# Mutating a minibinder against the RNA polymerase delta subunit of Mycoplasma pneumoniae

The target was the HARE-type helix-turn-helix domain of the probable DNA-directed RNA polymerase subunit delta from Mycoplasma pneumoniae.

Target sequence: LDLISQAKEIAETQFKAEPFSFDAIWKEVVKHFKISKQDEPNLISRFYQDFLEDPNFVYLGERNWKLRDF

Starting minibinder, 91 residues: SNLEKIEEIINNVLSIHKSAIKLYRLANKKTGSPDIKILKEHAKEIMGIVDIQLKGIDFGENREEKIEEIKKIIMEELLKEAEEVLKEEAQ

The site on the target combined aromatic residues (Phe22, Tyr48, Tyr59, Trp65) and other nonpolar ones (Pro41, Ile44, Leu52) with polar neighbours such as Ser45, Gln49, Glu53, Glu62 and Arg63. The starting binder met it with helices 1 and 2.

All structures and effects on binding described here were computed, not measured. Each round mutated the best binder so far, called the template.

## Round 1: His42Gly and Glu45Gln

In binder helix 2, His42 hydrogen-bonded to target Tyr48 and lay against Tyr59 and Trp65. Binder Glu45 touched target Tyr48 and formed a salt bridge with Arg63, but sat near the negatively charged Asp23.

The pair was predicted to be tolerated, with no gain, so the template stayed. Gly42 made no lasting contact, while Gln45 gave up the salt bridge, hydrogen-bonded to target Asp23 and touched Phe22 and Tyr48. Relief of charge repulsion may have offset the losses.

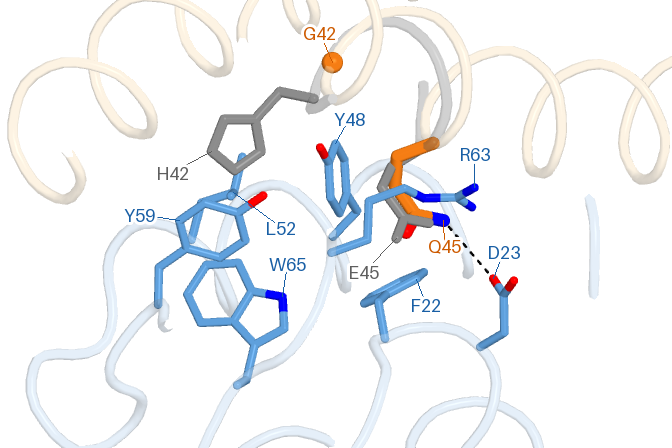
His42Gly and Glu45Gln near target Asp23, Tyr48, Tyr59 and Arg63, with old side chains in gray, new ones in orange and target residues in blue. The close-ups each come from a single predicted structure, whose polar contacts are dashed; the description keeps to bonds found in a majority of the models.

## Round 2: Asn12Gln and Ile38Val

Binder Asn12, in helix 1, rested against target Ser45, and binder Ile38, in helix 2, against target Tyr59.

This design ranked slightly higher and became the template. Gln12 added a hydrogen bond to target Ser45, and Val38 kept the tyrosine contact. Glutamine's longer reach may have helped, though neither mutation was tested alone.

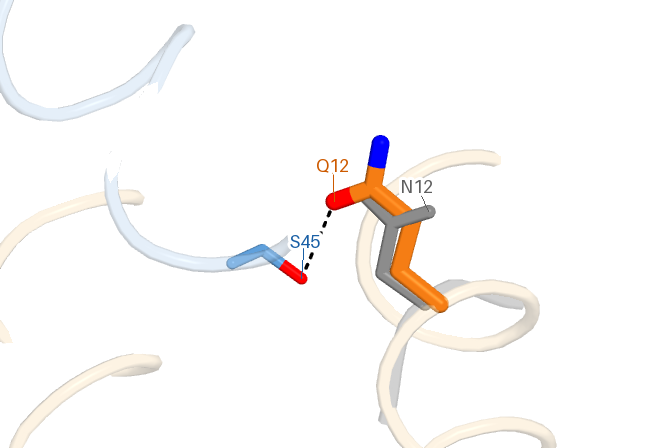
Asn12Gln beside target Ser45.

## Round 3: Pro34Gly and Lys44Glu

Pro34 lay in a binder loop without a stable target contact, and Lys44 in helix 2 only grazed target Arg63.

Predicted affinity was essentially unchanged, and neither mutation was kept. Glu44 formed a salt bridge with target Arg63, while binder Ile52 lost contact with target Ile44. The new charge pair may have been worth little because water competes for such groups.

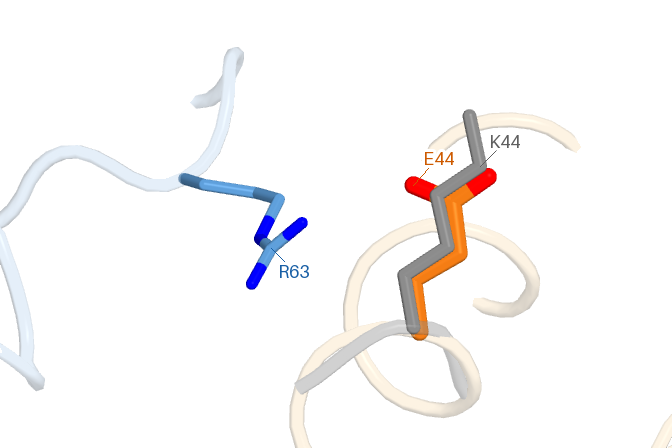
Lys44Glu beside target Arg63.

## Round 4: Lys44Glu and Gln53Asn

The same charge reversal near target Arg63 came with a shortening of binder Gln53. This helix 2 residue had touched target Pro41 and hydrogen-bonded to its backbone.

The result ranked level with the template, which was retained. The salt bridge appeared again, and Asn53 still touched target Pro41 but hydrogen-bonded to Ser45. Exchanging one hydrogen bond for another was plausibly an even trade.

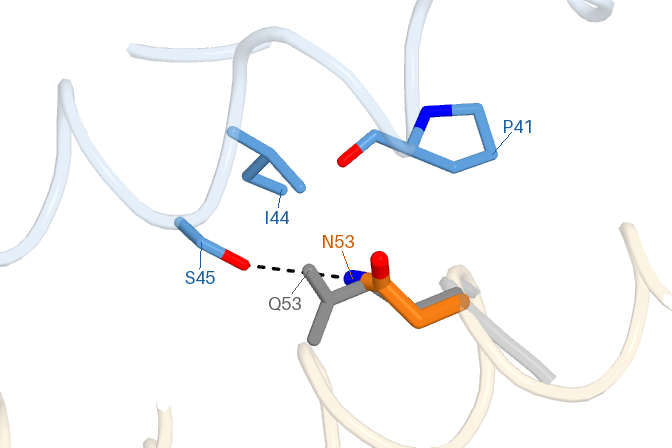
Gln53Asn with target Pro41, Ile44 and Ser45.

## Round 5: His42Leu

In the template, binder His42 lay against target Tyr59 and Trp65, without its original hydrogen bond to Tyr48.

Predicted affinity increased greatly, and this design became the template. Leu42 sat against target Tyr59. Nearby, binder Glu45 lost its salt bridge to target Arg63 but gained hydrogen bonds to Tyr48 and Trp65 and a contact with Phe22.

Burying a polar ring without a hydrogen-bond partner is costly, so leucine probably suited these aromatic surroundings better. It may also have let Glu45 reach its new partners.

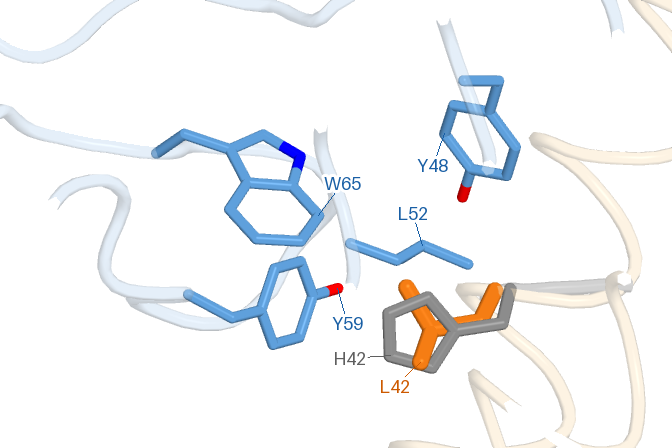
His42Leu among target Tyr48, Leu52, Tyr59 and Trp65.

## Round 6: Ser19Asn and Lys44Glu

Ser19 in binder helix 1 hydrogen-bonded to target Gln49 and Glu53 and touched Leu52. Binder Lys44 now leaned on target Arg63.

By the score the pair was neutral, and it was not adopted. Asn19 kept only the bond to target Glu53, binder Ser15 lost its bonds to target Gln49, and Glu44 stayed against the arginine. New contacts from binder Ala20 and Leu23 to target Leu52 might have compensated, as might the removal of a positive charge beside Arg63.

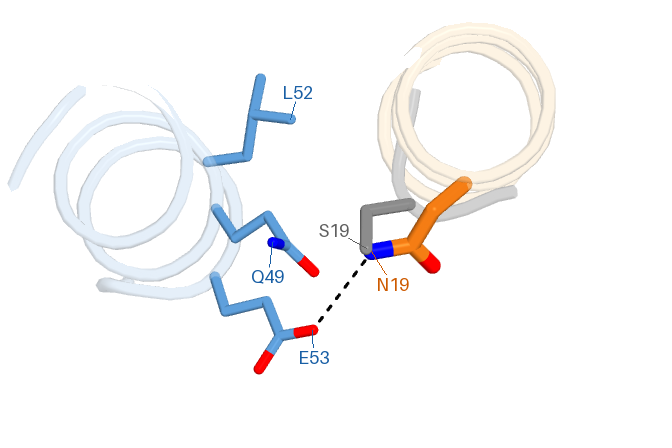
Ser19Asn with target Gln49, Leu52 and Glu53.

## Round 7: Ser19Asn and Glu41Thr

Here the serine mutation was paired with one in helix 2, where binder Glu41 hydrogen-bonded to target Tyr59 and the backbone of Glu62.

The design ranked far lower and was discarded. Thr41 kept the bond to target Tyr59 and touched Glu62, but lost the backbone bond. Helix 1 contacts changed much as in round 6. Threonine may have been too short for the target loop, or Asn19 may have carried a cost that Glu44 had masked.

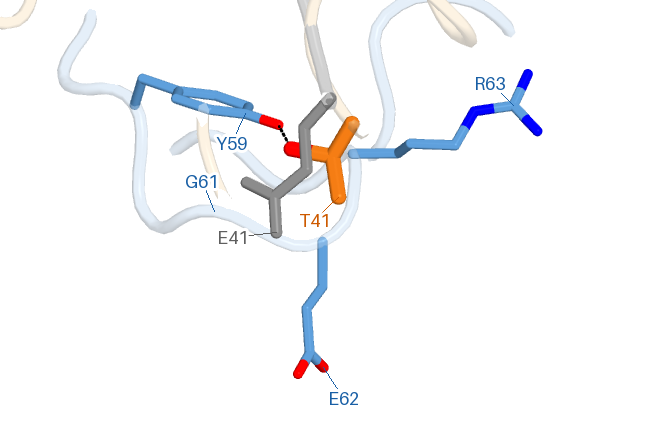
Glu41Thr with target Tyr59, Gly61, Glu62 and Arg63.

## Round 8: Asn2Ser and Glu69Ala

Neither Asn2 in binder helix 1 nor Glu69 in helix 3 was in steady contact with the target.

The mutations were predicted to be tolerated but brought no advantage, so the template stood. Both new residues also stayed off the interface, which probably explains the flat result despite small contact shifts elsewhere.

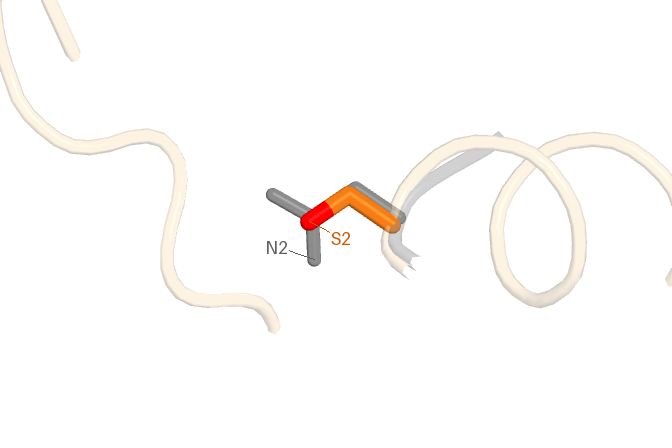
Asn2Ser, with no target residue close enough to draw.

## Round 9: Lys22Asn

Binder Lys22, in helix 1, had no regular partner on the target.

The ranking hardly moved, and the mutation was left behind. Asn22 found no partner either, suggesting that this charge mattered little to the interface.

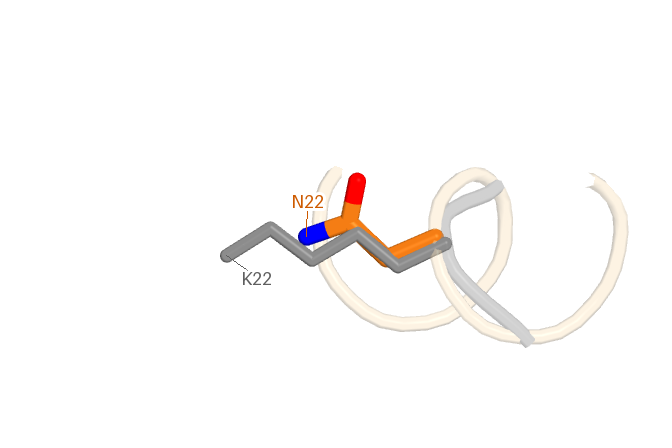
Lys22Asn, with no target residue within drawing range.

## Round 10: Glu41Gln and Ile52Leu

Binder Glu41 bonded to target Tyr59 and the Glu62 backbone. Further along helix 2, Ile52 nestled against target Glu40, Pro41 and Ile44.

Together the mutations were predicted to be very damaging, and they were dropped. Yet Gln41 kept both hydrogen bonds and added one to the target Glu62 side chain, while the new leucine touched the same residues as the isoleucine. Binder Glu45 lost target Phe22, and binder Lys44 came near the like charge of target Arg63. These shifts do not readily explain so large a fall, and neither mutation can be singled out.

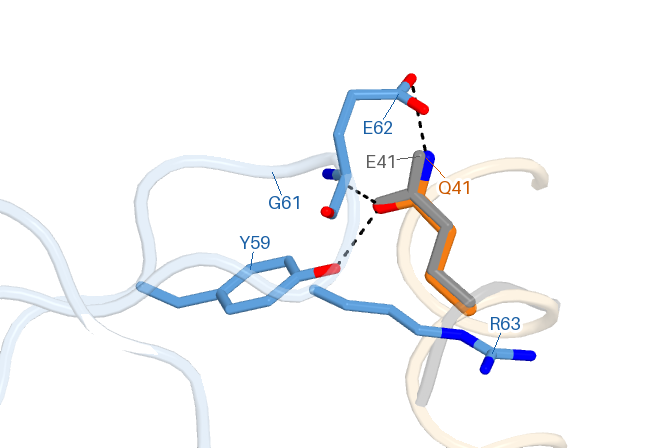
Glu41Gln with target Tyr59, Gly61, Glu62 and Arg63.

## Round 11: Tyr24Leu

Tyr24 in binder helix 1 made no persistent contact with the target.

This mutation was expected to hurt, and the template was unchanged. Leu24 made no such contact either, but binder Ser15 and Ser19 lost their hydrogen bonds to target Gln49. The tyrosine may have helped position helix 1 indirectly.

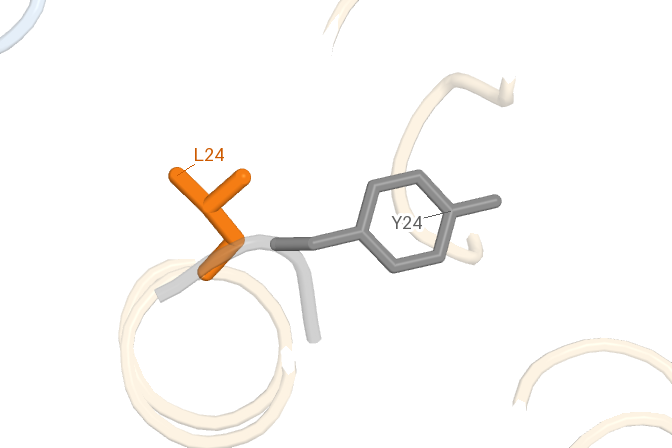
Tyr24Leu, with no target residue near enough to show.

## Round 12: Leu42Val

Binder Leu42 rested against target Tyr59.

The valine design was far inferior by the score and was set aside. Val42 lost that contact and only brushed target Tyr48, while binder Gln12 and Ser15 lost their hydrogen bonds to the target. Hydrophobicity alone was apparently insufficient here: valine is shorter than leucine, and its beta branch is less favorable in a helix.

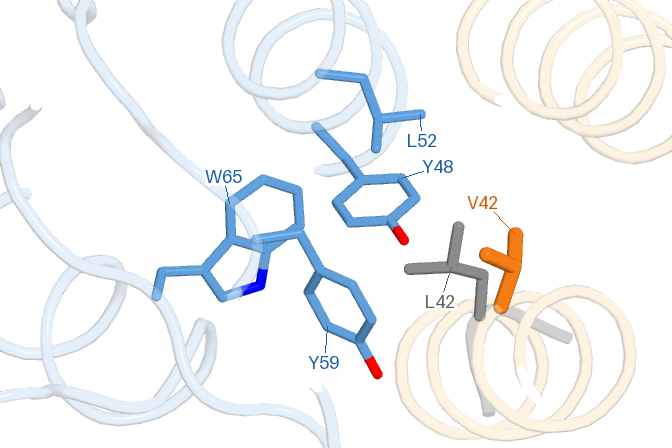
Leu42Val among target Tyr48, Leu52, Tyr59 and Trp65.

## Round 13: Ser19Asn

Binder Ser19, the partner of target Gln49 and Glu53, was now mutated alone.

Predicted affinity decreased sharply, so serine stayed. Asn19 scarcely reached target Gln49, binder Ser15 lost its bonds to that residue, and binder Val38 lost target Tyr59. The larger amide may have disturbed how the helices sat.

The fall in round 7 therefore cannot be assigned to Glu41Thr. The neutral round 6 suggests that Lys44Glu offset the cost of asparagine.

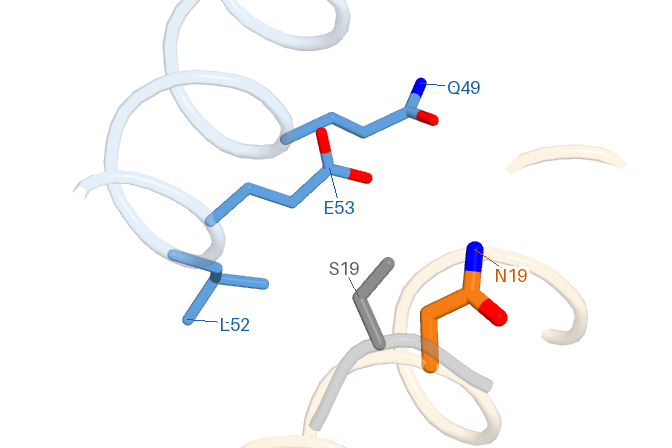
Ser19Asn near target Gln49, Leu52 and Glu53.

## Round 14: His17Lys and Lys44Glu

His17 in binder helix 1 had no stable target contact, while binder Lys44 lay against target Arg63.

The pair ranked higher and became the template. Lys17 stayed off the interface and Glu44 only grazed the arginine, but helix 1 engaged differently. Binder Gln12 and Ser15 lost their hydrogen bonds, while Leu23 settled against target Ser45, Tyr48 and Gln49.

The mutated residues' own contacts do not explain the gain. Reduced repulsion and the new nonpolar contacts may both have contributed, but neither mutation was isolated.

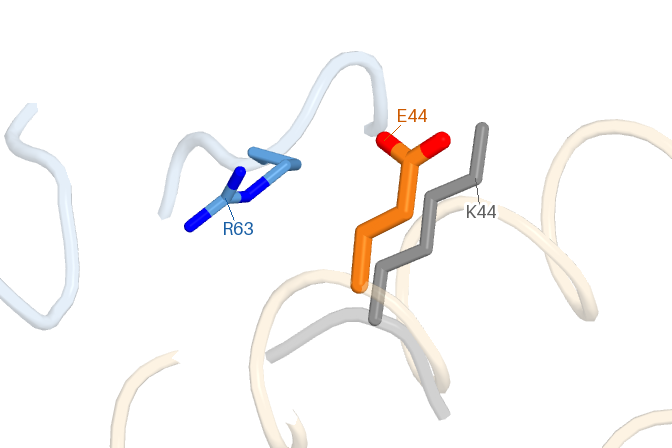
Lys44Glu next to target Arg63.

## The final design

The round 14 design was the best overall. It carried Asn12Gln, His17Lys, Ile38Val, His42Leu and Lys44Glu, ranked far higher than the start, and had a confidently predicted interface.

Final sequence: SNLEKIEEIINQVLSIKKSAIKLYRLANKKTGSPDIKVLKELAEEIMGIVDIQLKGIDFGENREEKIEEIKKIIMEELLKEAEEVLKEEAQ

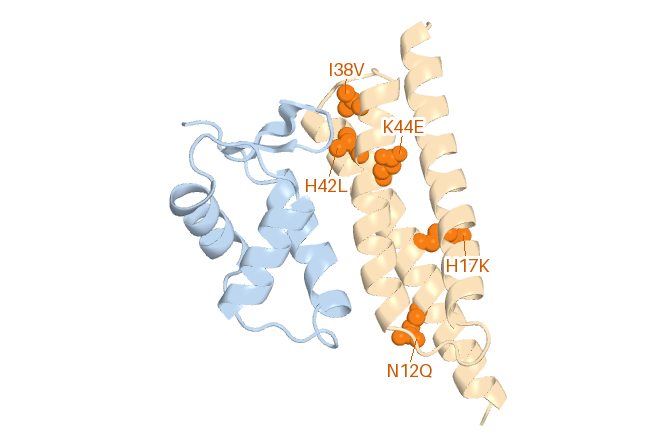
The final complex, with the target in pale blue, the binder in pale orange and side chains that differ from the start as orange spheres.

## What this target wants from a binder

The predictions favored nonpolar side chains along helix 2, most clearly leucine at binder position 42, which joined Val38 against target Tyr59. Binder Ile46, Ile49 and Ile52 together covered target Tyr48, Phe22, Ile44 and Pro41. Hydrogen bonds accompanied this strip: binder Glu41 to target Tyr59 and the Glu62 backbone, binder Glu45 to target Tyr48 and Trp65, and binder Gln53 to target Ser45.

In the final model, helix 1 contributed through nonpolar Leu23, Leu26 and Ala27, along with Thr31. Binder Lys30 hydrogen-bonded to the backbone of target Leu52, Asp54 and Phe57.

The predictions argued against histidine or valine at binder position 42, Tyr24Leu, Ser19Asn alone, and Glu41Gln combined with Ile52Leu. Glutamate at binder position 44 was acceptable in every pairing tried, but the designs in which it formed a salt bridge with target Arg63 ranked no higher than their template.